Fitting a nanobody to the autoproteolytic subunit of DNA polymerase V

An exposed strand edge offers backbone groups that need hydrogen-bond partners, while the greasy side chains beside it favor shelter from water. Put charged loops around both, and a binder has to satisfy several kinds of chemistry in a small space. That is the problem at this site on the autoproteolytic subunit of translesion error-prone DNA polymerase V from Marinobacter. Every structure and binding effect here is a computed estimate that would need confirming by experiment.

The target, possibly one domain of the full protein: IEKTLDLNELCIEHPAATFFVRVQGESMIEAGIFPDDVLVVDRSLRAGHGDIIIASLRSEMTVKQLHLTPPPVRLLPRNPAFAPIVLGEDDVLEVFGVVTNVVRSLRRGGKA

The starting nanobody: QVQLVESGGGLVQAGGSLRLSCAASGFDVSGNISYWYRQAPGKEREWVAAIEDGEDSTRYADSVKGRFTISRDNAKNTVYLQMNSLKPEDTAVYYCNVADLERPNHLKLYWGQGTQVTVSA

The predicted pose of the binder on its target:
Amino acid sequence: IEKTLDLNELCIEHPAATFFVRVQGESMIEAGIFPDDVLVVDRSLRAGHGDIIIASLRSEMTVKQLHLTPPPVRLLPRNPAFAPIVLGEDDVLEVFGVVTNVVRSLRRGGKA
Amino acid sequence: QVQLVESGGGLVQAGGSLRLSCAASGFDVSGNISYWYRQAPGKEREWVAAIEDGEDSTRYADSVKGRFTISRDNAKNTVYLQMNSLKPEDTAVYYCNVADLERPNHLKLYWGQGTQVTVSA
């Protein structure tokens, strides 16, 4: 370690556009995202193919990997127990932001 | 109002060429991903080609690789499919499809009405 790291400097490029979400499901475990992880989410980034996004589809909030090519356009879970969600002709996906980092506490049973 | 309008289809003999156009209005194809699909009678719609930003961002289905070229003219807001060495198996209605990413909070898919390509033996 050659210098002190600041977590905000490491993870937050656009502070005014960044928010945090605690993970509540298991659909992304093969991407290294586990329940109770904290996701760093940047609202200013344009989502692209392969990005992990926070989004709403058919009034349901989800964390998935955006798959644009090769088609069909779909939201991919990173867990075999979950099915991909294919976007239909009438669907509109509302993207709340791009997940840029995962923060995980490895110490169980702690308070606060 | 968003529209995609395909043109350039027709009847051609095997071995021939056609160039399909997809003119977009109501949004820009620049910065978005554009696709060509086709559907033969009695078959499911299948993907043919895709283009993203940049010239090195093209992809093709195996059945058309080396024969078809997708391109885009941002100034004309138009996506093209150059089809060479056409085979009877390429007979289908060809559809243009664009994934609109310009609104950072929304992703919506737009489809054209299709243009018929018929390749005779």

Numbering runs sequentially along each chain, with no antibody scheme. All swaps are in the nanobody, and each candidate is built on and compared with the best design so far, called the reference.

Q: In CDR1, G31 hydrogen-bonds through its backbone to the target's R46. Is G31→R predicted to make a stronger or a weaker binder?

A: Stronger, it seems, and this candidate becomes the reference. The backbone bond survives, but the new arginine puts a positive charge close to R46, which would ordinarily be a cost. The contacts do not explain the gain.

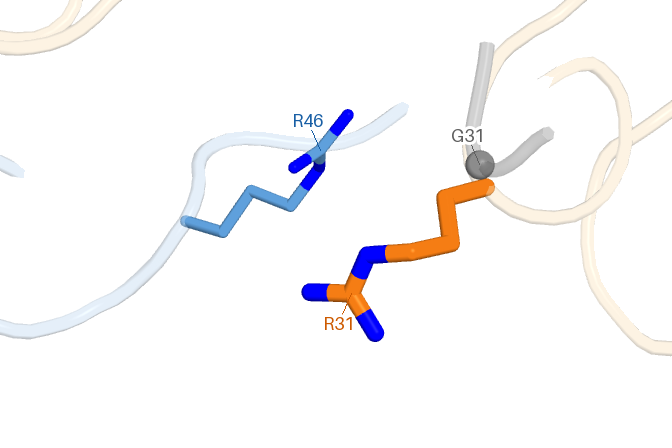
G31→R beside the target's R46, with the old side chain in gray, the new one in orange and target residues in blue. Dashes in these pictures mark polar contacts in a single prediction; the description keeps to bonds found in a majority of the models.

Q: N105, in CDR3, pairs backbone to backbone with the target's V95. How would you characterise the predicted outcome of N105→G?

A: Essentially unchanged, so the reference stays. Glycine makes the same bond, although the nanobody's R59 loses touch with the target's T69. A main-chain bond needs no particular side chain, which probably explains the tolerance.

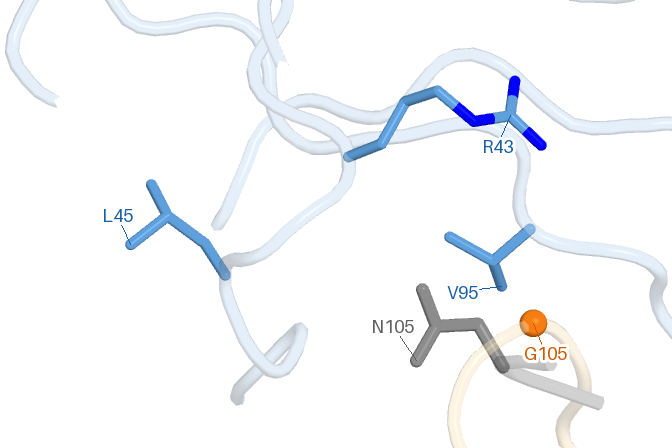
N105→G with the target's R43, L45 and V95.

Q: N32, in CDR1, hydrogen-bonds to the target's R46. Is N32→S predicted to bind better, worse or the same?

A: About the same, and the swap is not kept. The shorter serine has no lasting contact with the target, suggesting that the asparagine's bond is worth little. Exposed polar groups can often bond to water just as well.

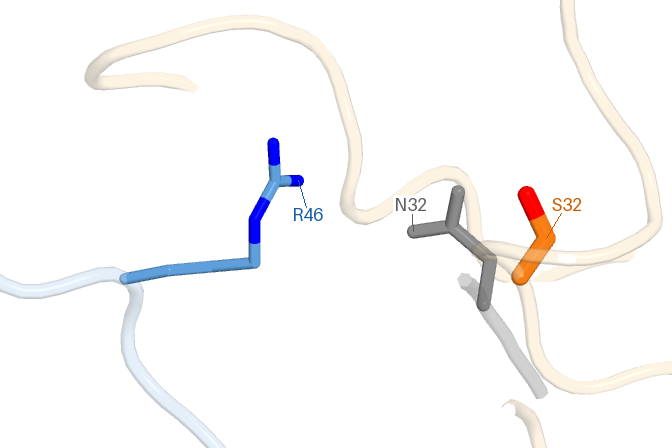
N32→S near the target's R46.

Q: R59, in CDR2, rests against the target's T69 and P70. Would R59→D strengthen or weaken predicted binding?

A: Neither, apparently, and R59 stays. Aspartate only grazes P70. Since both shortening the side chain and reversing its charge make little difference, this contact is probably peripheral.

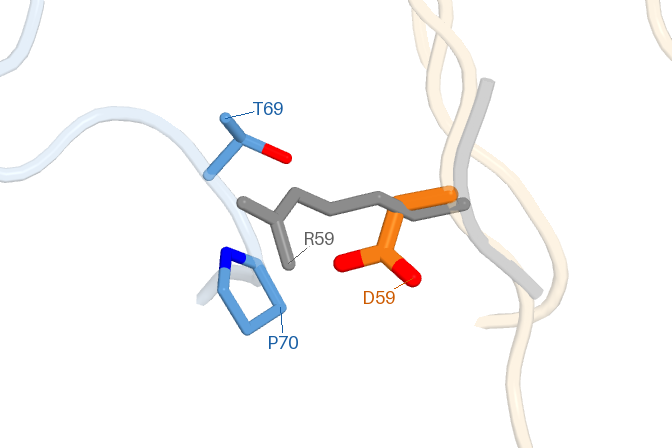
R59→D with the target's T69 and P70.

Q: N32 bonds to the target's R46, and K108 in CDR3 lies against the target's V92. What is the predicted effect of N32→Q together with K108→V?

A: Impaired binding, so both are dropped. Glutamine hardly reaches R46, while valine still meets V92. Serine gave up the R46 bond without harm, so that loss alone is an unlikely explanation, but the pair does not reveal which swap is responsible.

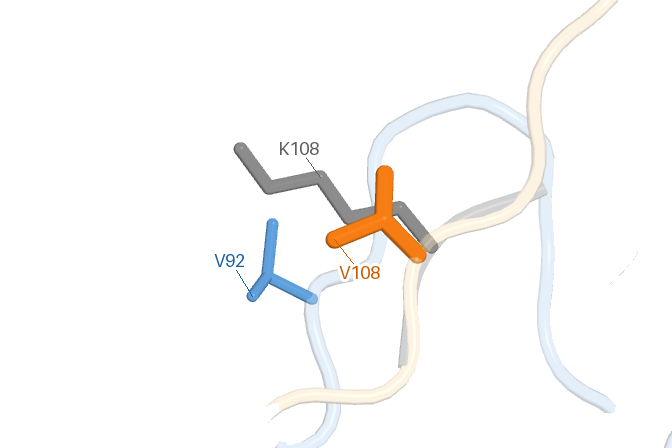
K108→V beside the target's V92.

Q: L109, in CDR3, nestles against the target's V73 and L87. Does L109→P come out better, worse or the same in the prediction?

A: Far worse, and it is discarded. The nanobody can no longer be placed reliably on the target, so there are no new contacts to read. Proline lacks leucine's reach and restricts the backbone, and either could plausibly upset this stretch of CDR3.

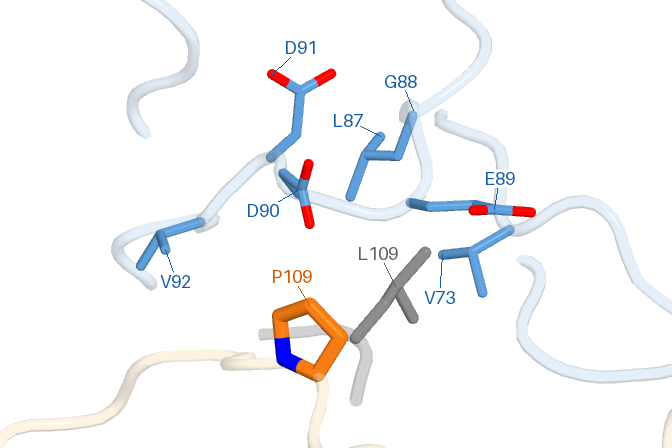
L109→P with the target's V73 and the stretch from L87 to V92.

Q: Y35, in CDR1, hydrogen-bonds to the backbone of the target's L68 and lies against its P71 and V73, while K108 meets its V92. Is Y35→W with K108→M expected to be stronger or weaker?

A: Much weaker, it seems, and neither is kept. No dependable binding arrangement emerges. Tryptophan is bulkier than tyrosine and lacks its hydroxyl, which makes it a reasonable suspect, though the methionine may contribute.

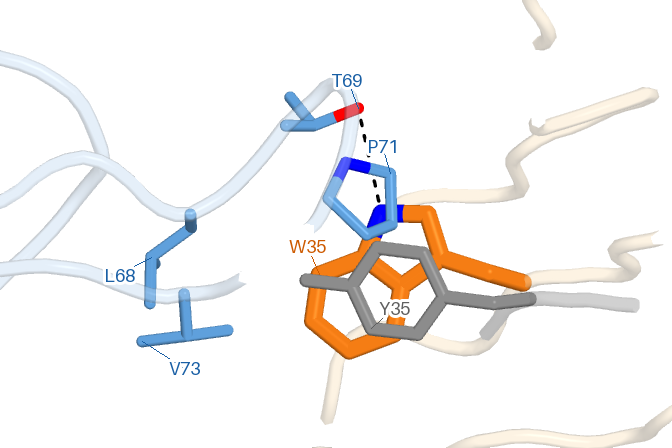
Y35→W with the target's L68, T69, P71 and V73.

Q: N105 pairs with the backbone of the target's V95, and L109 contacts its V73 and L87. How does predicted binding respond to N105→G plus L109→F?

A: It is impaired, and the reference holds. Both positions keep their partners, but the nanobody's K108 comes away from the target's V92. Because N105→G alone was neutral on this same reference, phenylalanine is the likelier cause. Its rigid ring may fit less well than leucine and nudge its neighbour aside.

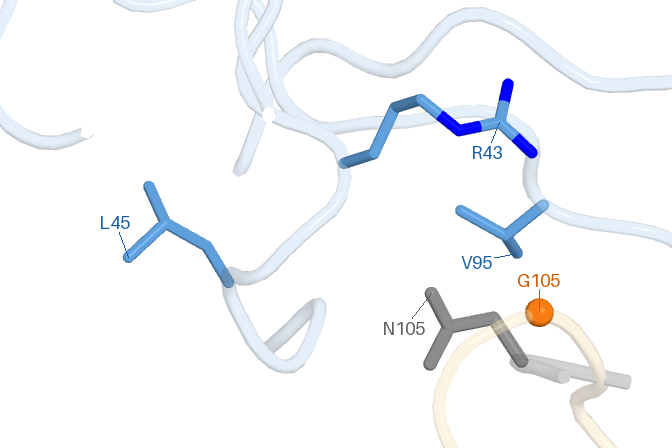
N105→G, one of the paired swaps, with the target's R43, L45 and V95.

Q: In CDR3, P104 just brushes the target's V95 and H106 sits against its V92. With P104→R and H106→R, is predicted binding better, worse or the same?

A: Better, and both swaps enter the reference. R106 keeps the V92 contact, while R104 lightly skims the target's S44, L45, R46 and V95. Removing proline may let the loop settle differently, but the contacts offer no clear explanation, and neither swap can be credited alone.

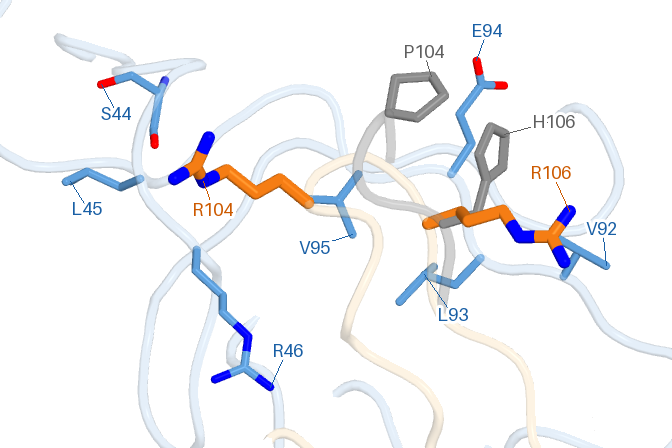
P104→R and H106→R with the target's S44 to R46 and V92 to V95.

Q: In this reference, N32 makes only faint contact with the target's R46. Would N32→K give a stronger or a weaker predicted binder?

A: Weaker, it seems, so N32 stays. Lysine finds no steady partner. Elsewhere, the nanobody's E102 gains a salt bridge to R46 and its R59 leaves the target's P70. Since neutral serine was tolerated, the trouble may be another positive charge next to the nanobody's R31 and the target's R46.

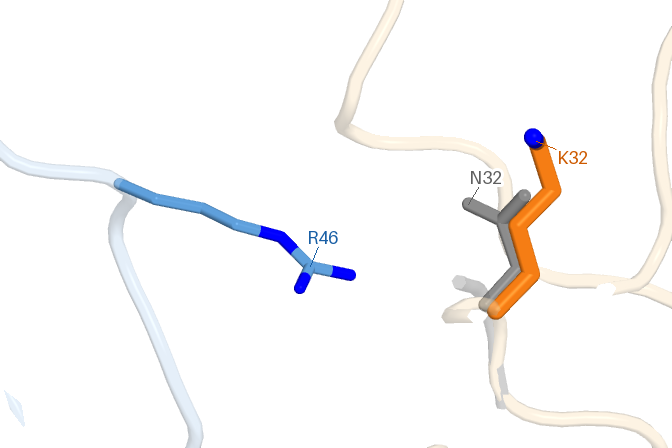
N32→K near the target's R46.

Q: Y35 bonds to the target's L68 backbone and touches its P71 and V73, while L109 meets its V73 and L87. What outcome is predicted for Y35→F with L109→P?

A: Severely impaired binding, and the pair is dropped. The modelled complex has no trustworthy arrangement. L109→P did the same by itself on an earlier reference, so this candidate cannot tell us what the tyrosine's hydroxyl is worth.

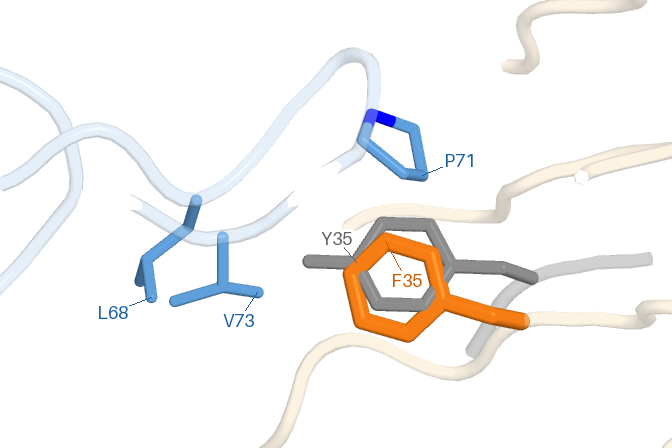
Y35→F with the target's L68, P71 and V73.

Q: L107, in CDR3, sits against the target's L87 and L93 and pairs with the L93 backbone. Is L107→F computed to be better, worse or the same?

A: Worse, so leucine stays. Phenylalanine keeps those contacts and also reaches the target's L68, as does the nanobody's L101. However, the nanobody's Y35 loses the target's V73. The larger ring probably crowds the hydrophobic cluster, gaining contact at the expense of fit.

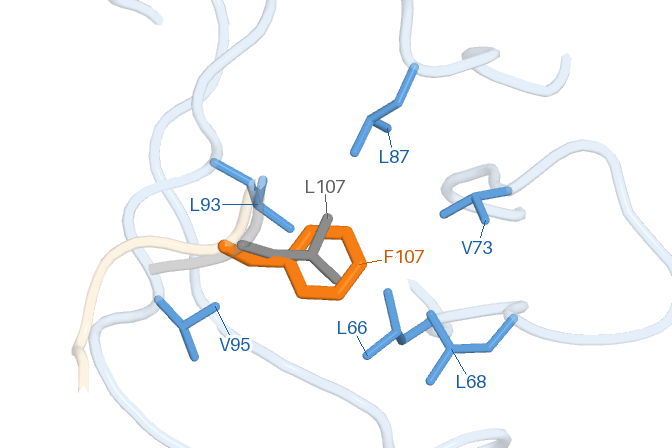
L107→F among the target's L66, L68, V73, L87, L93 and V95.

Q: L101, in CDR3, currently hydrogen-bonds through its backbone to the target's R46. Is L101→Y expected to bind more strongly or more weakly?

A: Neither; it looks equivalent and is not adopted. Tyrosine leans against R46 in place of the backbone bond. Aromatic rings often sit well against arginine, so one modest interaction may simply replace another.

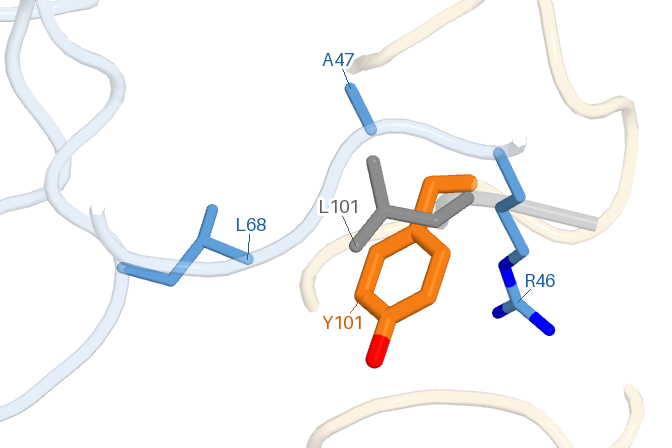
L101→Y with the target's R46, A47 and L68.

Q: D53, in CDR2, forms a salt bridge with the target's R46. How would you describe predicted binding after D53→Y?

A: Largely unchanged, and D53 remains. Tyrosine only skims the target's R46, A47 and G48, while the nanobody's L101 picks up the target's L68. Either the salt bridge is worth little, as is common in exposed positions, or the new contacts offset its loss.

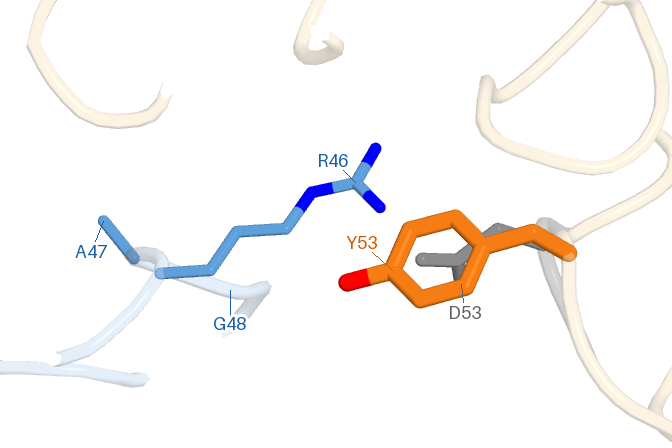
D53→Y with the target's R46, A47 and G48.

Q: Y35 bonds to the backbone of the target's L68 and rests on its P71 and V73. Does Y35→L alone leave predicted binding better, worse or the same?

A: Far worse, and tyrosine stays. The nanobody has no convincing placement on the target. This swap isolates the position and suggests that hydrophobicity is not enough. Leucine lacks both the flat ring and the hydroxyl, and their separate contributions remain unknown.

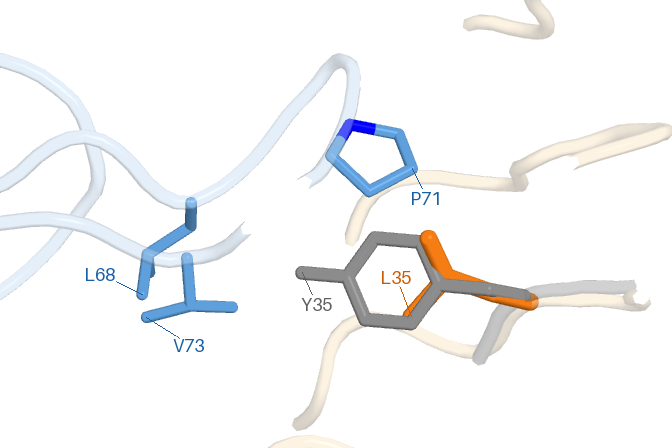
Y35→L with the target's L68, P71 and V73.

Q: R104 skims the target's S44, L45, R46 and V95, while L107 touches its L87 and L93 and pairs with the L93 backbone. Would R104→N with L107→Y be stronger or weaker in the model?

A: Much weaker, it seems, and both are dropped. Asparagine makes no lasting contact. Tyrosine keeps both interactions with L93 and reaches the target's L68, but loses L87. As with phenylalanine, the ring may be too large, now with a polar hydroxyl to accommodate, though the change at 104 could share the cost.

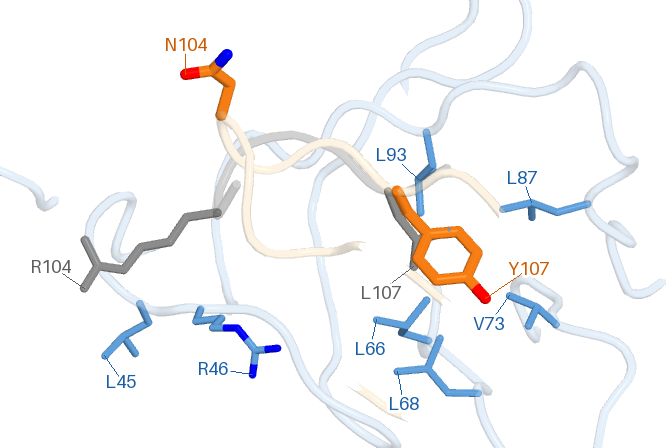
R104→N and L107→Y with the target's L45, R46, L66, L68, V73, L87 and L93.

Q: I33, in CDR1, lies against the target's L68. What is the computed binding outcome of I33→H?

A: Improved binding, and this candidate becomes the reference. Histidine retains L68 and adds the target's T69. A flat, partly polar ring may suit the boundary between a leucine and a threonine better than isoleucine does.

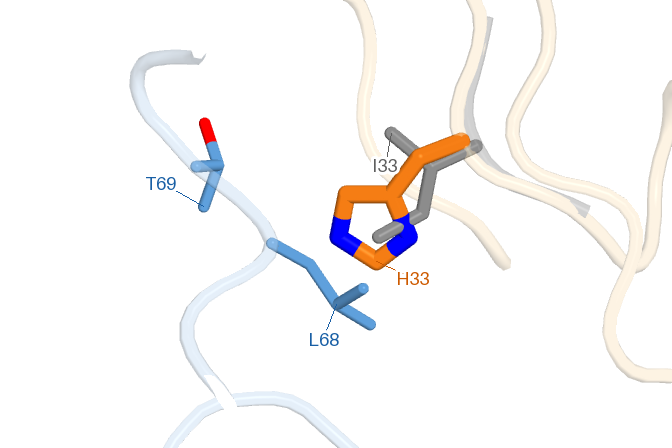
I33→H with the target's L68 and T69.

Q: N105 still pairs with the backbone of the target's V95. On this reference, is N105→G predicted to be better, worse or the same?

A: About the same, so N105 stays. The bond to V95 persists, again suggesting that the main chain does the work here.

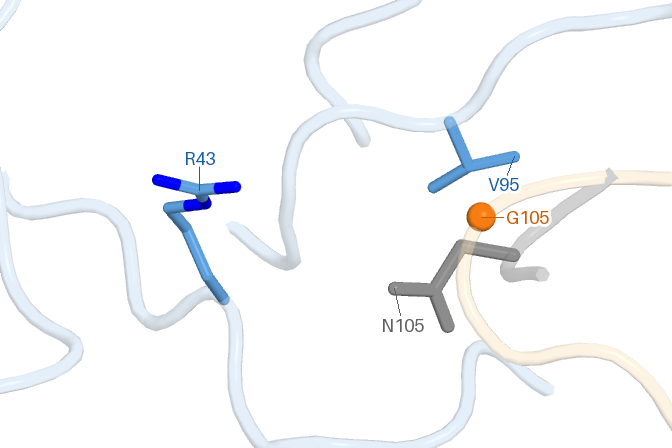
N105→G with the target's R43 and V95.

The best design overall carries G31→R, I33→H, P104→R and H106→R. It is predicted to bind far better than the starting nanobody, with moderate confidence in the modelled interface.

Its sequence: QVQLVESGGGLVQAGGSLRLSCAASGFDVSRNHSYWYRQAPGKEREWVAAIEDGEDSTRYADSVKGRFTISRDNAKNTVYLQMNSLKPEDTAVYYCNVADLERRNRLKLYWGQGTQVTVSA

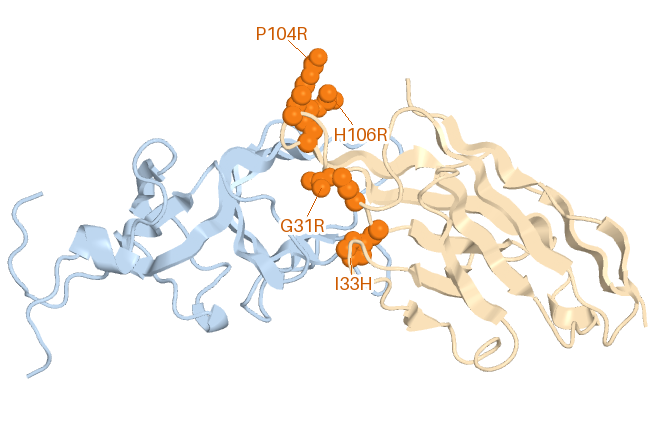
The final complex, with the target in pale blue, the nanobody in pale orange and side chains that differ from the start as orange spheres.

So what does this target want? The predictions favor a CDR3 that pairs with the target's strand edge, through nanobody positions 105 and 107 to the backbones of V95 and L93. Glycine serves as well as asparagine at 105, but leucine is preferred at 107 and 109, against the target's V73, L87 and L93. Tyrosine is favored at 35, where it combines hydrophobic contact with a bond to the target's L68 backbone. The framework completes the modelled interface, with Y37 and W47 at the target's P70–P71 turn and R45 and W111 at its E89, though none of these was varied.

Around that core, the predictions favor histidine at nanobody position 33, arginine at 31 and the arginine pair at 104 and 106, with only the histidine's gain readily explained by its contacts. Positions 53, 59 and 101 each tolerate a very different side chain, and 32 accepts a small neutral one. Lysine is the cautious choice at 108, since both candidates that replaced it fared worse, each with another swap present. The predictions argue against lysine at 32, leucine at 35, proline at 109, and aromatic rings in place of either L107 or L109.